# Nanobody substitutions at the surface of AmpD

The target is the 1,6-anhydro-N-acetylmuramyl-L-alanine amidase AmpD from a Gammaproteobacteria bacterium.

Target sequence: MQLDTSTGLMQGARYAESPNCDARQHHDEPEAIIVHCISLPPGEYGGDQVERFFGNQLNGDEHPYFAEIAALTVSAHFFIRRDGELLQFVPTNQRAWHAGESYCLGRPLVNDFSIGIELEGLDTDADGFTAEQYSALNELVAELRANYPKIKSQHLFAHSDIAPGRKPDPGPYFDWQRVIGES

Starting nanobody, numbered sequentially along the chain: QVQLVESGGGSVQAGGSLRLSCAASGSISSIDLMGWFRQAPGKEREGVAALNTEKGKTYYADSVKGRFTVSLDNAKNTVYLQMNSLKPEDTALYYCAAYRIFDDDDGISVGSAYWGQGTQVTVSA

All complexes here are computed models, and the binding outcomes are predictions drawn from them, not measurements.

## Polar side chains of CDR3 and CDR2

The first design carries p.Ser112Glu in the nanobody's CDR3, where serine hydrogen-bonds to target Asp123. Predicted affinity is higher, and this design becomes the parent, the best so far and the base for further substitutions. Glu112 rests against target Asp123 and Thr124 despite the like charge, while binder Ile108 gains a backbone hydrogen bond to target His98. The longer side chain's reach may outweigh the repulsion.

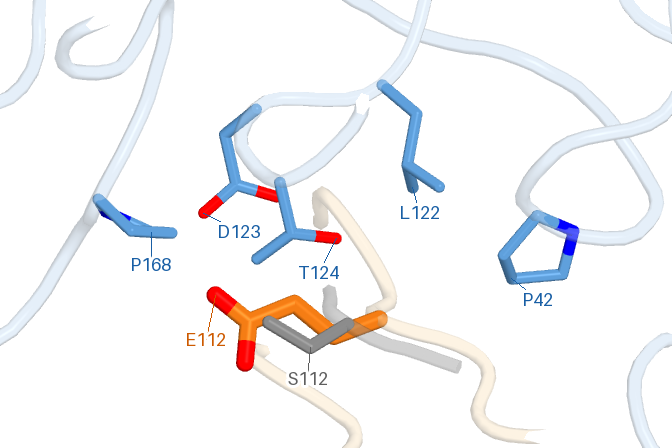
Position 112 in p.Ser112Glu near target Asp123 and Thr124, with the old side chain gray, the new one orange and target residues blue. Here and below, any dashes link polar atoms that lie close in one sampled model; only those that persist from model to model count as bonds in the text.

Next, p.Asp106Ser changes a CDR3 residue whose backbone hydrogen-bonds to that of target Gly100. By the model, this design is far less likely to bind, and Asp106 stays. No reliable complex emerges. Serine could make the same backbone bond, so that contact does not explain the loss.

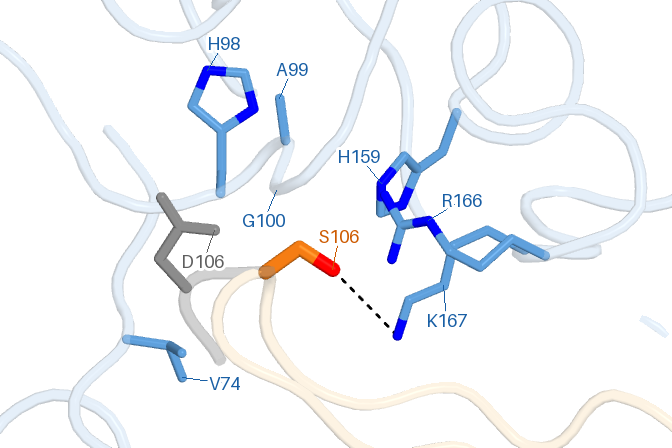
The site of p.Asp106Ser, with target His98, Ala99, Gly100 and Arg166.

In CDR2, p.Tyr59Trp replaces a tyrosine that touches target Pro64 and Ala67 and hydrogen-bonds to Glu68. The design ranks far higher and becomes the parent. Trp59 lies against target Asp61, His63 and Pro64 and hydrogen-bonds to the backbone of Gly60. Its broader ring probably covers this largely helical patch better, while the indole NH supplies a donor.

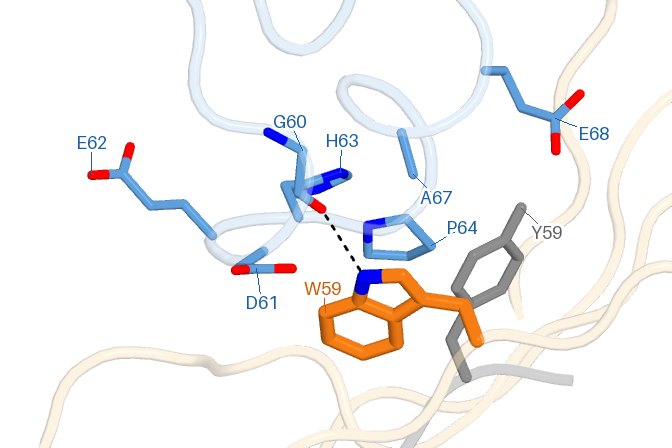
The p.Tyr59Trp substitution beside target Gly60, Asp61, His63, Pro64 and Glu68.

## The middle of CDR3

Binder Asp104 forms salt bridges with target Arg166 and Lys167, and p.Asp104Lys reverses its charge. The result is expected to be a stronger binder, so Lys104 is carried forward. The lysine makes no lasting target contact, and binder Asp106 loses its backbone bonds to target His98, Gly100 and Asn111. These contacts do not account for the gain, though the salt bridges appear dispensable.

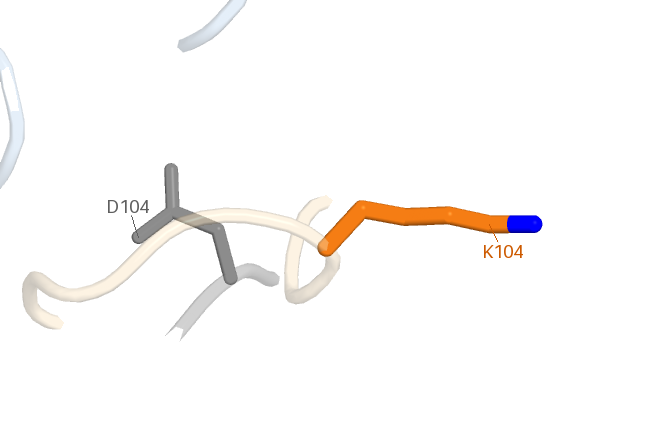
The p.Asp104Lys substitution, with the old binder laid onto the new pose and no target residue near enough to draw.

With p.Gly107Glu, a side chain is added where glycine only grazes target Val74, His98, Ala99, Gly100 and Lys167. Predicted affinity is lower, and the parent keeps its glycine. Glu107 does form salt bridges with target Arg166 and Lys167. Their benefit may be smaller than the cost of burying a charge or restricting the loop's backbone.

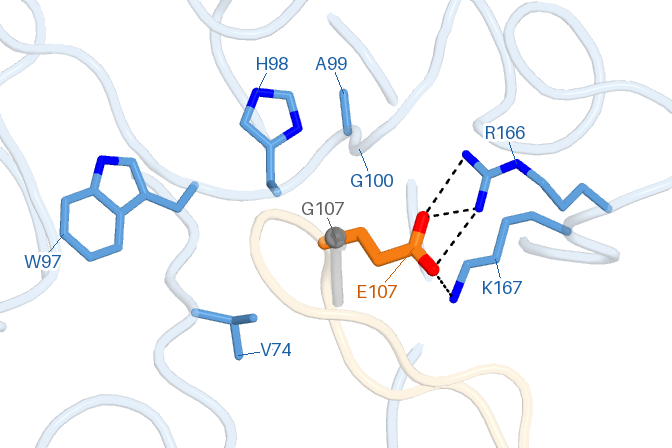
The p.Gly107Glu substitution among target Val74, His98, Arg166 and Lys167.

The substitution p.Val110Tyr enlarges a residue that sits against target Pro168 and Asp169. This design ranks lower, so Val110 remains. Tyrosine keeps those contacts, reaches target Cys37 and Leu122, and hydrogen-bonds to Asp123. However, binder Ile108 loses touch with target Glu118, suggesting that the bulky ring shifts a neighbor out of its seat.

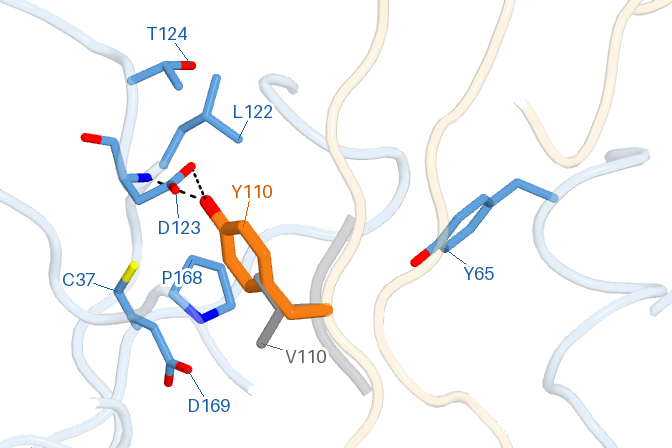
The p.Val110Tyr substitution with target Cys37, Leu122, Asp123, Pro168 and Asp169.

## CDR3 positions 102, 111 and 112

Binder Phe102 leans on target Pro168 and makes a backbone hydrogen bond to Lys167; p.Phe102Tyr adds a hydroxyl to its ring. Predicted affinity is about the same, and the parent is retained. Tyr102 still meets Pro168, although the backbone bond is absent. The ring seems to be what counts, with the hydroxyl finding no partner on the target.

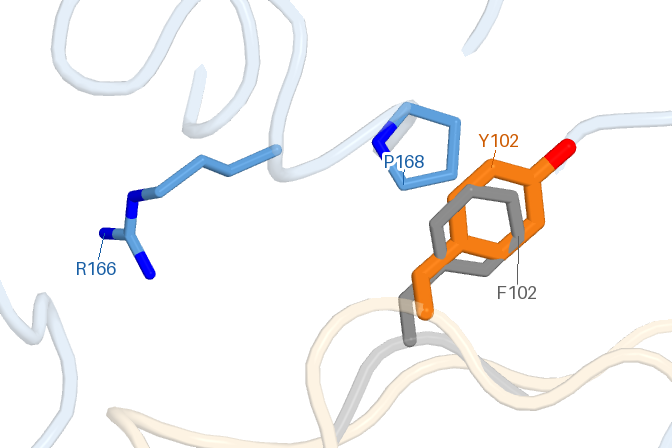
The p.Phe102Tyr substitution next to target Arg166 and Pro168.

At the same position, p.Phe102Met puts a flexible chain in place of the ring against target Pro168. A weaker binder is expected, and the substitution is dropped. Methionine touches Pro168 but lacks the bond to Lys167. Elsewhere, binder Tyr99 gains a hydrogen bond to target His63 and binder Glu112 leaves target Asp123. Since tyrosine loses the Lys167 bond at no evident cost, the missing aromatic face is the likelier cause.

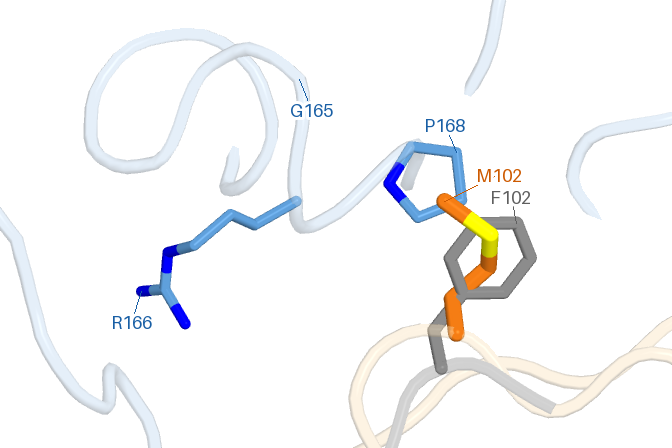
The p.Phe102Met substitution near target Gly165, Arg166 and Pro168.

Further along CDR3, p.Gly111Lys alters a glycine whose backbone hydrogen-bonds to target Tyr65. The model rates this design far less likely to bind, leaving the parent in place. It yields no dependable pose. With the backbone so near the target, there may be no room for a long, charged side chain.

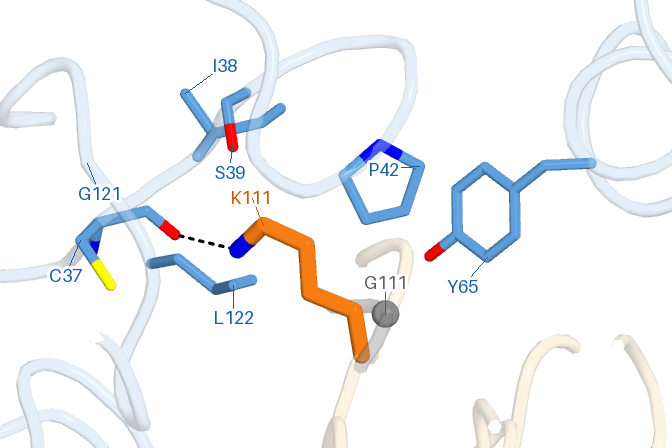
The site of p.Gly111Lys, with target Ile38, Pro42, Tyr65 and Leu122.

Returning to the phenylalanine that meets target Pro168 and Lys167, p.Phe102Ile tries a branched aliphatic group. The design ranks lower and is set aside. Isoleucine keeps only the Pro168 contact, with the same changes at binder Tyr99 and Glu112 that methionine brings. Hydrophobicity alone appears insufficient, plausibly because a flat aromatic ring stacks better on proline.

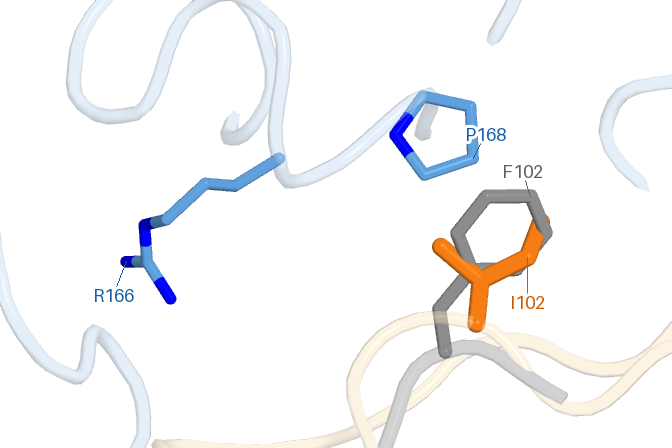
The p.Phe102Ile substitution alongside target Arg166 and Pro168.

Now p.Glu112Arg reverses the charge of the binder residue lying against target Asp123 and Thr124. The ranking is essentially unchanged, and Glu112 stays. Arginine forms a salt bridge with Asp123 and still touches Thr124. Glutamate improves on serine and arginine matches glutamate, so length probably matters more here than the sign of the charge.

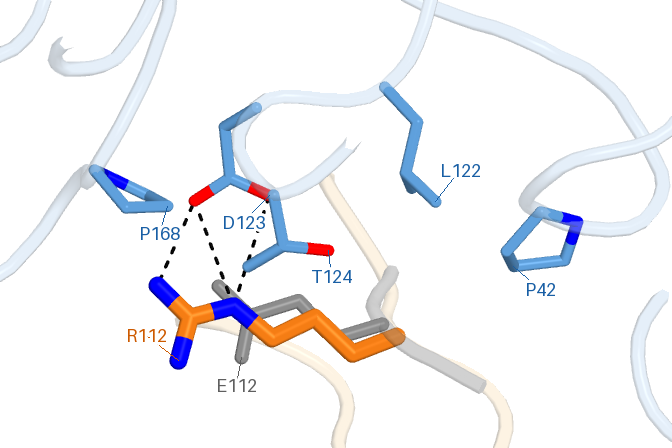
The p.Glu112Arg substitution facing target Asp123 and Thr124.

## Nonpolar contacts along CDR3

Binder Ile108 nestles among target Phe54, Val74, Ser75, Ala76, His98 and Glu118, with backbone hydrogen bonds to His98 and Lys167. The substitution p.Ile108Gly removes its side chain. Predicted affinity is far lower, so isoleucine is kept. Gly108 makes only a backbone bond to Glu118, and binder Val110 comes away from target Pro168 and Asp169. New contacts, including a salt bridge from binder Asp106 to target Lys167, do not compensate. Isoleucine probably anchors the loop by filling this pocket.

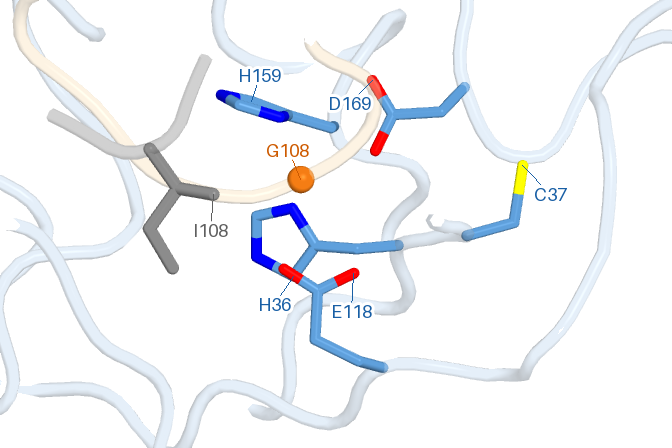
The p.Ile108Gly substitution, with the old binder laid onto the new pose, near target His36, Cys37, Glu118, His159 and Asp169.

In p.Tyr99Asp, a short acid replaces the binder ring that contacts target Pro42, His63 and Tyr65. Binding becomes far less likely by the model, and the parent stands. The variant cannot be placed with confidence. Aspartate presumably leaves these rings uncovered and brings a charge into a largely nonpolar patch.

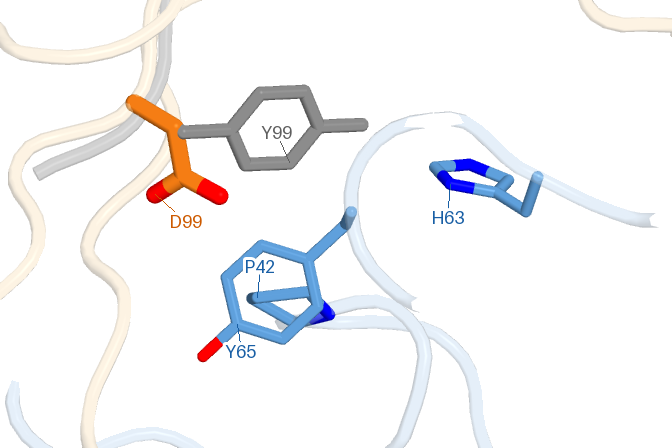
The p.Tyr99Asp variant laid onto the parent's pose, with target Pro42, His63 and Tyr65.

The next design, p.Tyr99Leu, offers a hydrophobic side chain to the same three target residues. It is expected to be a much weaker binder and is not adopted. Leucine merely brushes His63 and Tyr65, and binder Leu33 in CDR1 also loses contact with Tyr65. Taken with aspartate, this suggests that the site needs the size and flat shape of an aromatic ring.

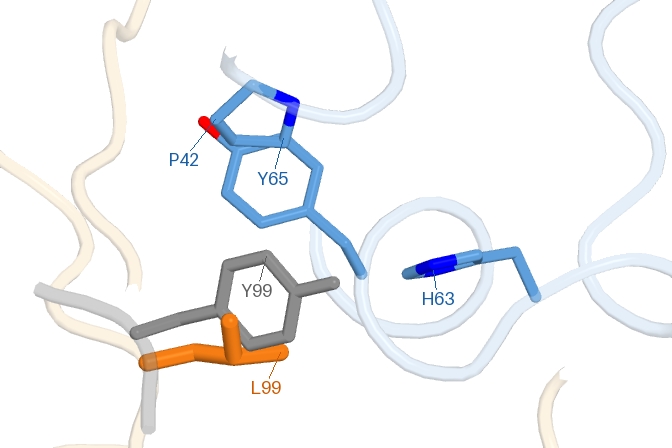
The p.Tyr99Leu substitution opposite target Pro42, His63 and Tyr65.

Nearby, binder Ile101 rests on target Tyr65 and Glu68, and p.Ile101Asp makes it acidic. The design ranks far lower, so Ile101 is retained. Aspartate holds no stable target contact, and binder Phe102 moves from target Pro168 to Tyr65 and Glu68. Lost nonpolar contact and repulsion from Glu68 may together rearrange the loop.

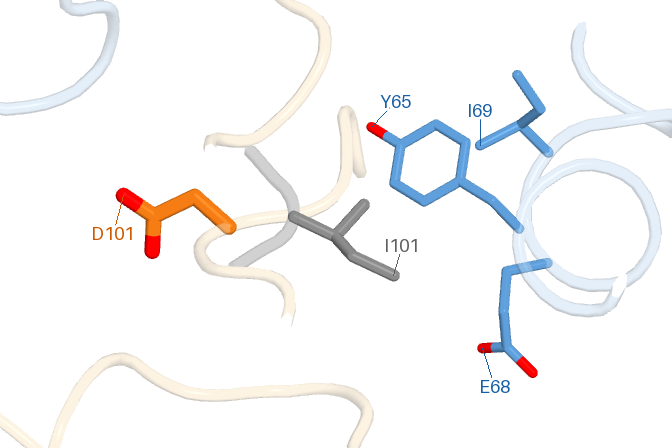
The p.Ile101Asp substitution near target Tyr65, Glu68 and Ile69.

With p.Gly111Leu, an uncharged side chain replaces the glycine whose backbone bonds to target Tyr65. The design is far less likely to bind, according to the model, and glycine stays. No credible pose is found. Because lysine and leucine fare alike, the likely problem is bulk or a backbone shape that requires glycine.

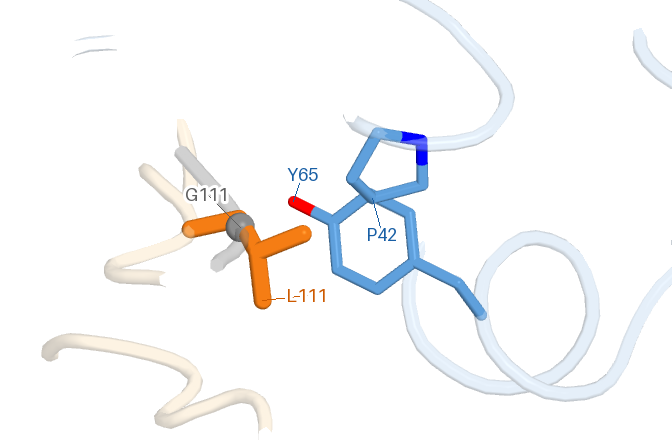
The site of p.Gly111Leu, with target Pro42 and Tyr65.

## The interface as a whole

The best design combines p.Ser112Glu, p.Tyr59Trp and p.Asp104Lys. It ranks far higher than the starting nanobody, and its interface is modeled with confidence.

Final sequence: QVQLVESGGGSVQAGGSLRLSCAASGSISSIDLMGWFRQAPGKEREGVAALNTEKGKTWYADSVKGRFTVSLDNAKNTVYLQMNSLKPEDTALYYCAAYRIFDKDDGISVGEAYWGQGTQVTVSA

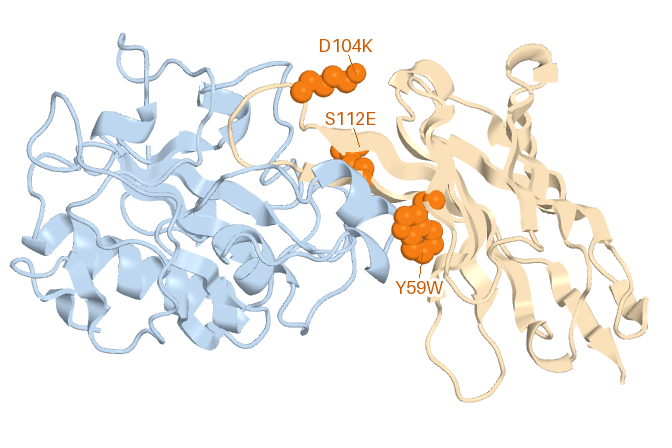
The final complex, with the target pale blue, the binder pale orange and side chains that differ from the start as orange spheres.

The predictions favor a binder that covers the target surface around His63, Pro64, Tyr65 and Glu68 with large nonpolar side chains: tryptophan at 59, an aromatic ring such as tyrosine at 99, and isoleucine at 101. They also favor isoleucine at 108, in the pocket by target Phe54, Val74 and His98. Against target Pro168, they prefer phenylalanine or tyrosine at 102 and a compact valine at 110.

Among the binder's polar positions, 112 suits a long side chain of either charge, 104 does better with lysine than aspartate, and 106 is best left as aspartate. The models argue against adding side chains at Gly111 or an acid at Gly107, stripping the Ile108 side chain, and placing an acid at 99 or 101. Across these designs, an added salt bridge is a poorer guide to predicted affinity than a side chain that fits its site.